Q: The target, a 2Fe-2S ferredoxin from Gammaproteobacteria, is: MPKITVLPHPLLCPEGAQFETHPGANLLACLLQQGIAIEHACEFQGACGTCHVYLRKGYDSVTLPASAEEEVLDHVWGLETDSRLSCNVQVGQQDLTIEIPRYSRNQ

The starting minibinder is: GSEIDEYIEYLKENRPEYFSEEMLREAKKFLKEAKRKGYSAEEAKKTLRNIVRKYPIPPHHRLPALLHLKLFYRKLQNQ

The predicted pose of the binder on its target:
Amino acid sequence: MPKITVLPHPLLCPEGAQFETHPGANLLACLLQQGIAIEHACEFQGACGTCHVYLRKGYDSVTLPASAEEEVLDHVWGLETDSRLSCNVQVGQQDLTIEIPRYSRNQ
Amino acid sequence: GSEIDEYIEYLKENRPEYFSEEMLREAKKFLKEAKRKGYSAEEAKKTLRNIVRKYPIPPHHRLPALLHLKLFYRKLQNQ
Repeated sequence: MPKITVLPHPLLCPEGAQFETHPGANLLACLLQQGIAIEHACEFQGACGTCHVYLRKGYDSVTLPASAEEEVLDHVWGLETDSRLSCNVQVGQQDLTIEIPRYSRNQ
Repeated sequence: GSEIDEYIEYLKENRPEYFSEEMLREAKKFLKEAKRKGYSAEEAKKTLRNIVRKYPIPPHHRLPALLHLKLFYRKLQNQ
């Protein structure tokens, strides 16, 4: 069963988290089920960037981003090369390590 | 060497899983043209996407490859 490691985030999961899930699971749903209250303003629709995460490990094992996701990602704060919208990610067969962006007005 | 030349060489050495030499040669040529003509990062994105998708790389690497080039160009414009 794939293991999800969430790196420490000072507000949402200060000590990080680690849990097992199944292939095909929606990543945002997994995080919410663990009590990690990541923002998700569009309710899994993938139309906003509030569920933005970084896939630090396992990037190649999850569902491919569609062009609609690419367009939304262009407008997120803190965009990095391994950015994905967690609501658009289905867990594959490999373990994942994710980091949740820290909000900053100074960007 | 220009900043574009240095960055392309960096990618060739440090991100070979994302970029072939031919892709990087084409990207370098376009980035220099984009800078000279003053394209925004959004204007350059279409061409950069086409360049990345033109060459045979794993599908999971297409978005990261595009973002490497696009974020570099955006940073270059903000100097």

Where do they meet?

A: Binder helix 3 faces the target's acidic E70, E71 and D74. Helix 4 lies across target Y59, D60, L64 and P65 and the loop from L79 to T81. All structures and binding effects here are computed, not measured, with each verdict reflecting how a structure prediction model rates the interface.

Q: Binder H68 rests against target T81. What does H68Y do?

A: It is expected to reduce affinity sharply. The model cannot place this candidate reliably, so a poor fit for the larger ring is only a guess.

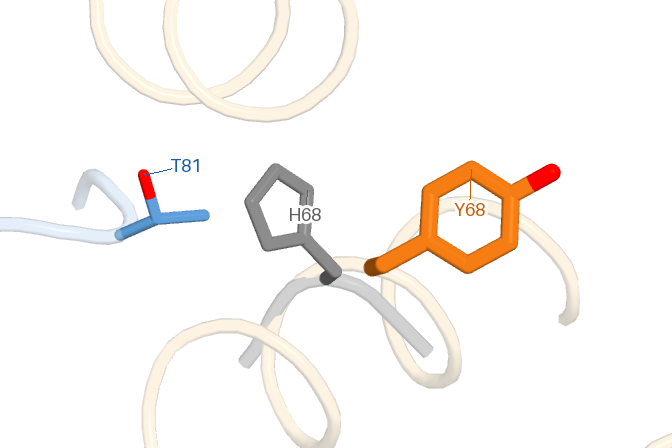
H68Y overlaid on the earlier pose near target T81, with the old side chain gray, the new one orange and the target blue. The close-ups each come from a single predicted structure, whose polar contacts are dashed; only those that persist from model to model count as bonds in the text.

Q: What about P64R, at the proline lying against target Y59?

A: That comes out behind in the prediction, with no dependable binding arrangement. A long, charged arginine may be a poor substitute for a compact ring against tyrosine.

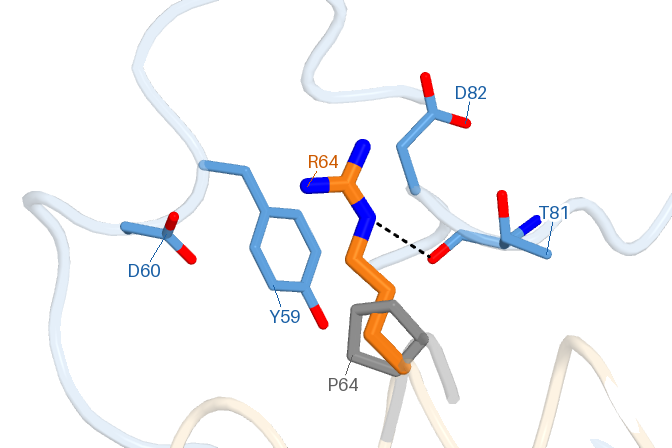
P64R with target Y59, D60, T81 and D82.

Q: Binder E42 sits near the like-charged target D74, and binder L71 contacts target L79 and E80. How does E42R+L71E fare?

A: It scores far below the starting design, and its placement is uncertain. Putting glutamate beside a leucine and another acid could outweigh any relief at position 42, but the mutations are not separated.

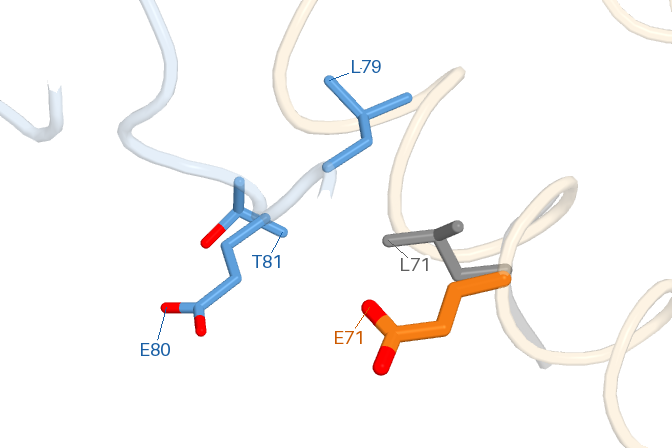
L71E with target L79, E80 and T81.

Q: E42P+K45V changes that same glutamate and the lysine that forms salt bridges with target E71 and D74. What follows?

A: The pair is predicted to diminish binding. No clear pose emerges. Valine cannot make those salt bridges and proline may disturb helix 3, so either could contribute.

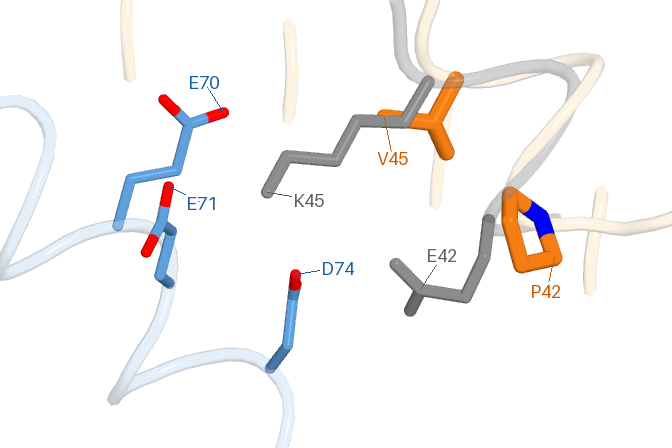
E42P+K45V with target E70, E71 and D74.

Q: Binder L66 only grazes target E70. What happens with L66A?

A: It comes out far behind in the prediction, without a reliable pose. So slight a contact does not explain this; perhaps leucine supports the binder's own fold.

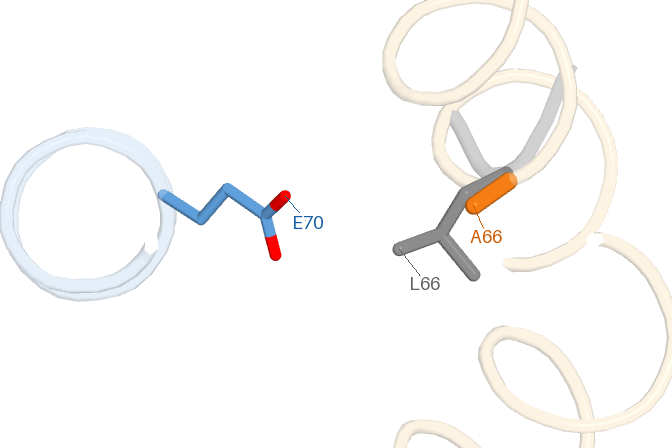
L66A overlaid on the earlier pose beside target E70.

Q: And L71W, where the leucine meets target L79 and E80?

A: This is expected to reduce affinity greatly. The binder's position becomes uncertain, possibly because tryptophan does not fit against that loop as leucine does.

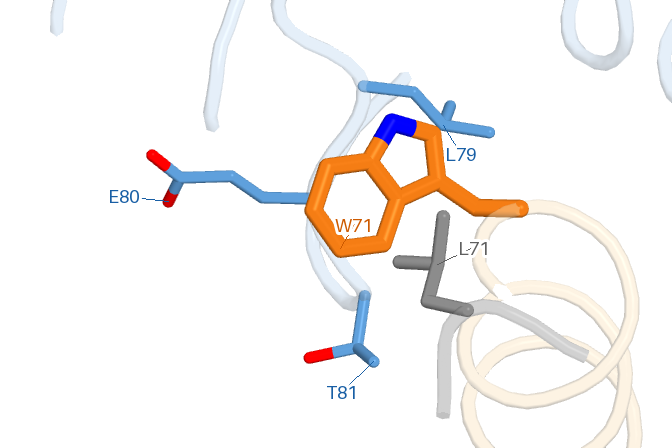
L71W with target L79, E80 and T81.

Q: Binder P59 contacts target L64, while binder L67 contacts target L79 and T81. How does P59F+L67N compare?

A: It scores far below the start and yields no trustworthy complex. Polar asparagine may give up useful hydrophobic packing, or phenylalanine may crowd its neighbours.

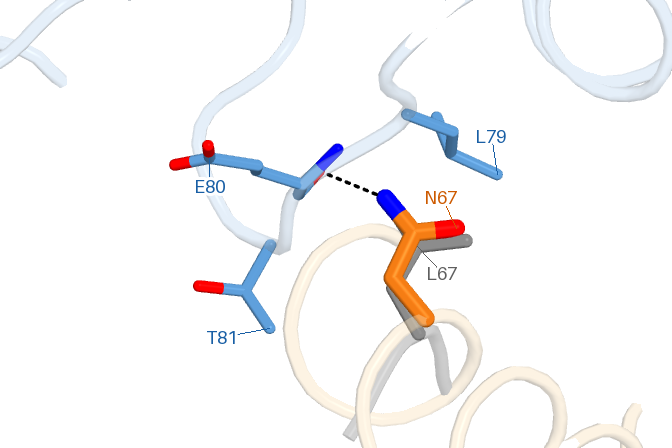
L67N with target L79, E80 and T81.

Q: R53Y replaces an arginine that forms a salt bridge with target E70. What is the result?

A: It is predicted to boost binding and becomes the best design so far. The tyrosine only brushes E70, and binder R49 loses its salt bridge to target E71, so the contacts do not account for the gain.

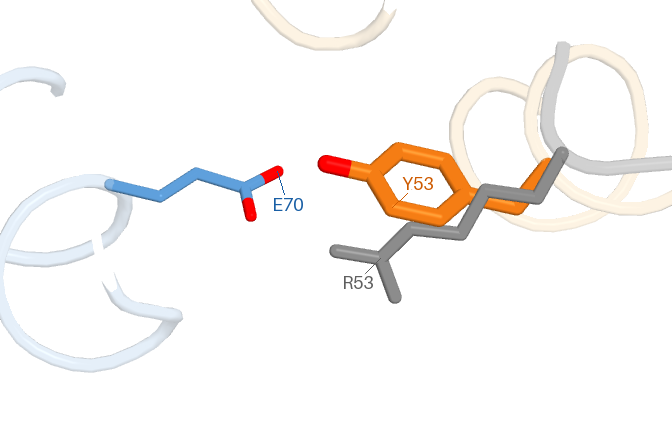
R53Y beside target E70.

Q: With Y53 kept, what about R15E, in a binder loop that has no lasting target contact?

A: This candidate comes out ahead in the prediction and is carried forward. The glutamate makes no lasting contact either, suggesting an indirect effect, perhaps through the binder's own charge balance.

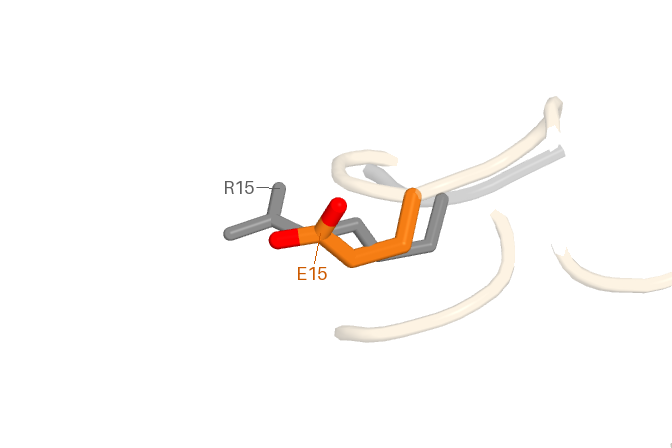
R15E, with no target residue near enough to draw.

Q: The best design so far is now R15E+R53Y. What does L71F do at the contact with target L79 and E80?

A: It is predicted to diminish binding greatly, leaving the pose in doubt. Phenylalanine is hydrophobic too, so this result and tryptophan's suggest that shape matters here.

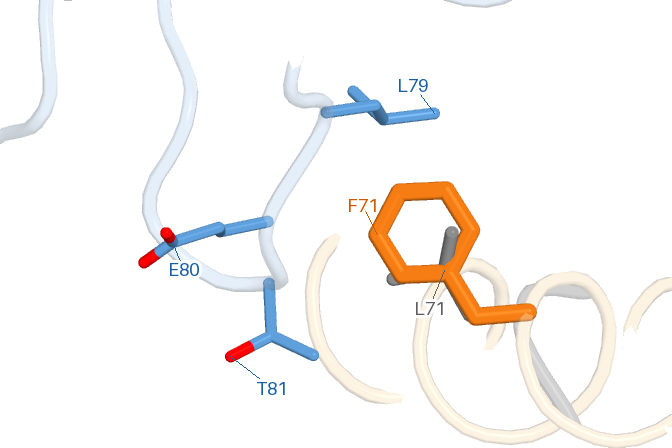
L71F overlaid on the earlier pose near target L79, E80 and T81.

Q: H68Y+L71I changes the histidine on target T81 and the leucine on target L79 and E80. How does it do?

A: It scores far below the best design so far. Both new residues keep those partners, while binder E42 approaches the like-charged target D74 and binder K45 settles against D74. Repulsion or isoleucine's different branching may contribute, but H68Y also fares poorly alone, so the cause is unclear.

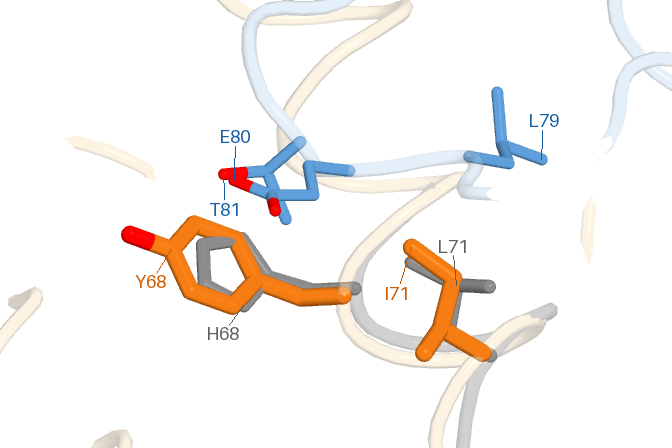
H68Y+L71I with target L79, E80 and T81.

Q: In the best design so far, binder Y53 now hydrogen-bonds to target E70. What about Y53E?

A: It is expected to reduce affinity. The glutamate has no stable target contact, and binder E42 nears target D74, although binder R49 regains its bridge to target E71. An acid probably suits this acidic patch less than a hydrogen bond donor does.

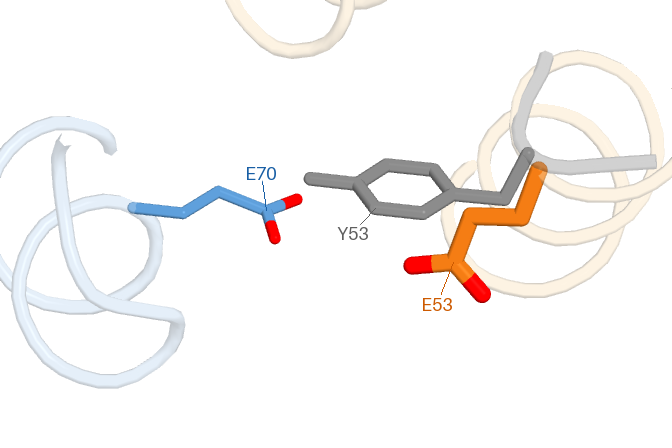
Y53E beside target E70.

Q: Binder H60 hydrogen-bonds to the backbone of target D60 and V62 and nestles against D60 and L64. What does H60K do?

A: It comes out far behind in the prediction, with no settled pose. Despite a charge that complements D60, flexible lysine probably cannot reproduce the ring's combination of packing and directed hydrogen bonds.

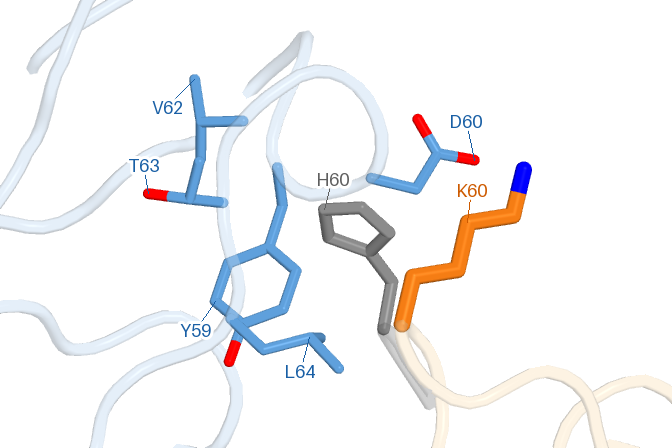
H60K with target Y59, D60, V62, T63 and L64.

Q: And L67I, at the leucine touching target L79 and T81?

A: Predicted binding is about unchanged, and leucine stays. Isoleucine reaches the same partners, though binder L71 loses touch with target E80 and binder E42 nears target E71. Either aliphatic shape seems acceptable.

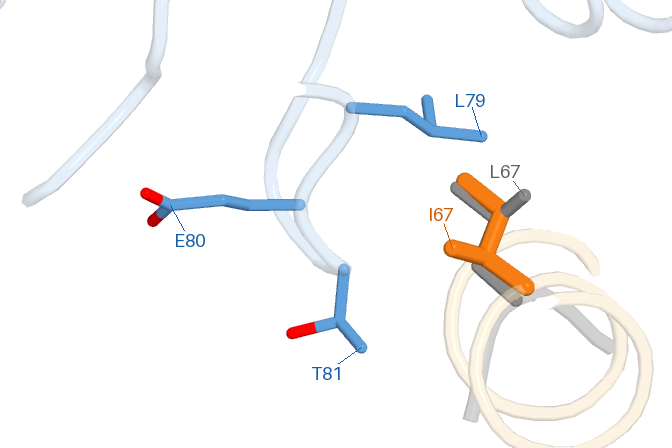
L67I with target L79, E80 and T81.

Q: Binder L63 sits against target P65 and E70. How does L63Y fare?

A: It scores below the best design so far. Tyrosine keeps both contacts and adds target L73, while binder E42 approaches the like-charged target E71. The larger ring may shift the helices unfavorably, despite touching more of the target.

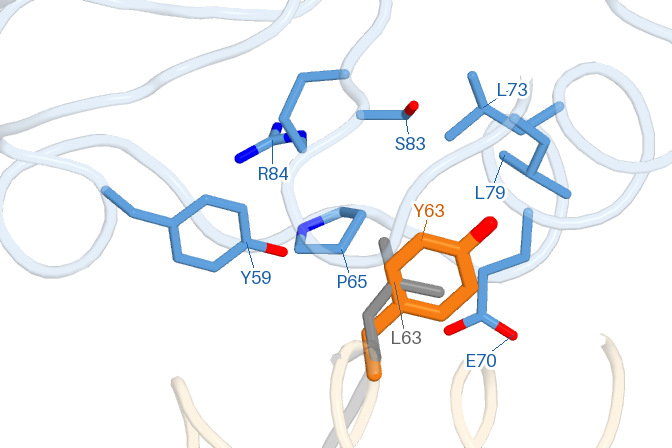
L63Y with surrounding target residues, including P65, E70 and L73.

Q: Binder A41 has no persistent target contact, and binder H68 still touches target T81. What about A41F+H68Y?

A: Together they are expected to enhance affinity, and both are kept. F41 lies against target D74 and Y68 against T81, while binder L63 loses target E70 and binder R74 loses its salt bridge to D74. The added phenylalanine surface may help, given how poorly H68Y fares in earlier candidates, but without A41F alone the credit belongs to the pair.

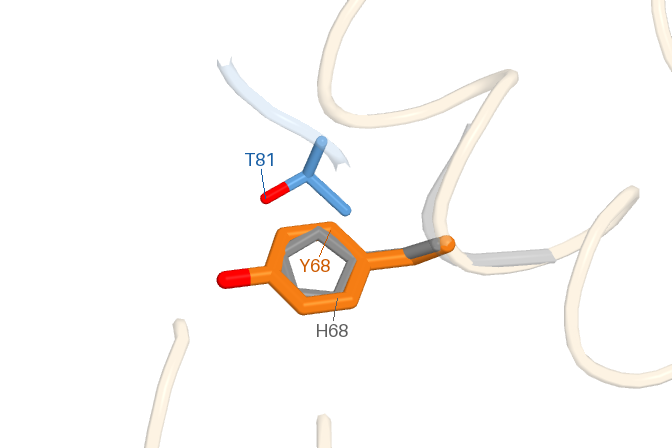
H68Y beside target T81.

Q: On that new background, what does L66F do where leucine lightly touches target E70?

A: It is predicted to diminish binding severely, and the complex is uncertain. With both smaller alanine and larger phenylalanine disfavored, leucine may provide a specific fit within the binder.

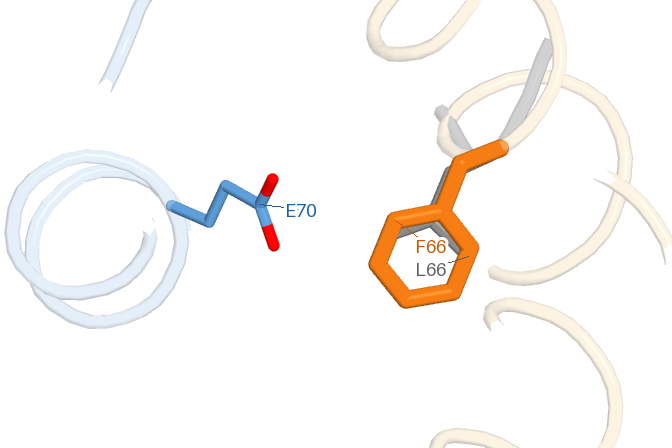
L66F beside target E70.

Q: And Y68W, changing the ring that rests on target T81?

A: It scores about level with the best design so far, so tyrosine remains. Tryptophan also rests on T81, suggesting room for a larger ring in this background but no benefit from one.

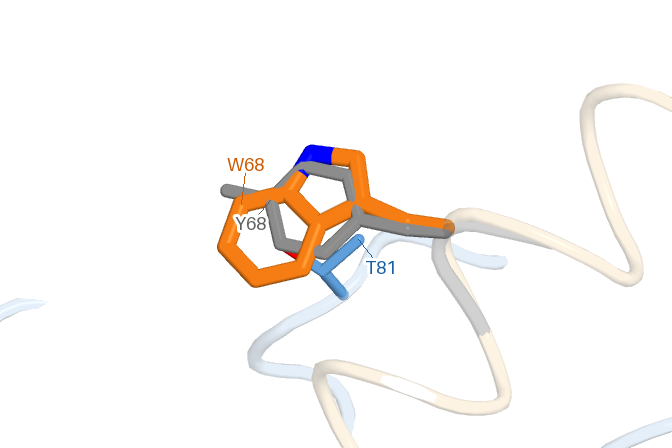
Y68W beside target T81.

Q: Y53E+Y68F replaces the tyrosines that hydrogen-bond to target E70 and contact target T81. What happens?

A: The candidate comes out behind in the prediction. F68 retains T81, but E53 has no steady partner. Binder L63 and L66 gain contact with target E70, and binder K70 forms a salt bridge to it. Y53E is the likelier cause, since it is also unfavorable alone.

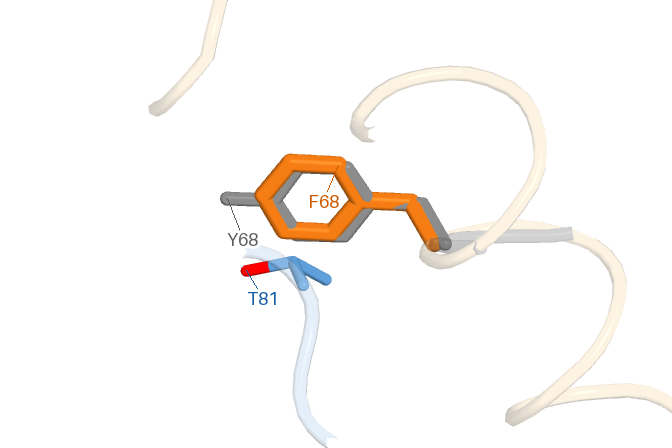
Y68F beside target T81.

Q: Which design is best overall?

A: R15E+A41F+R53Y+H68Y, which scores far above the start and has a confidently predicted interface. Its sequence is: GSEIDEYIEYLKENEPEYFSEEMLREAKKFLKEAKRKGYSFEEAKKTLRNIVYKYPIPPHHRLPALLYLKLFYRKLQNQ

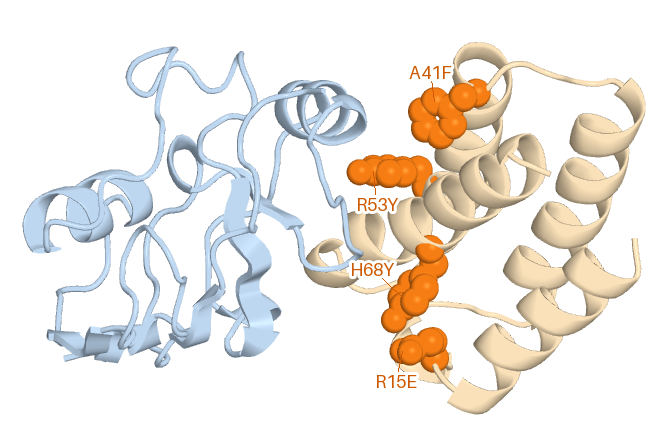
The final complex, with the target pale blue, the binder pale orange and side chains that differ from the start as orange spheres.

Q: What does this target want from a binder?

A: Along helix 4, the predictions favor closely fitted side chains. Histidine at binder position 60 bonds to the target backbone, while prolines at 59 and 64 meet target L64 and Y59. Leucine is preferred at binder 63, against target P65, and at 66, despite little contact. The target's L79 to T81 loop suits leucine or isoleucine at binder 67 and leucine at 71. Tyrosine or tryptophan serves at 68, though only in designs that also carry F41.

At the target's acidic E70, E71 and D74, the favored design combines salt bridges from binder K45, R49 and K70 with a hydrogen bond from Y53 and packing from F41; binder R74 bonds to the D74 backbone. Away from the interface, glutamate is favored at binder 15.

The predictions argue against an acid at binder 53, lysine at 60, arginine at 64, alanine at 66, and aromatic rings at 63, 66 or 71. Polar replacements at 67 or 71 and removal of K45 also look unfavorable, although that evidence comes only from paired mutations.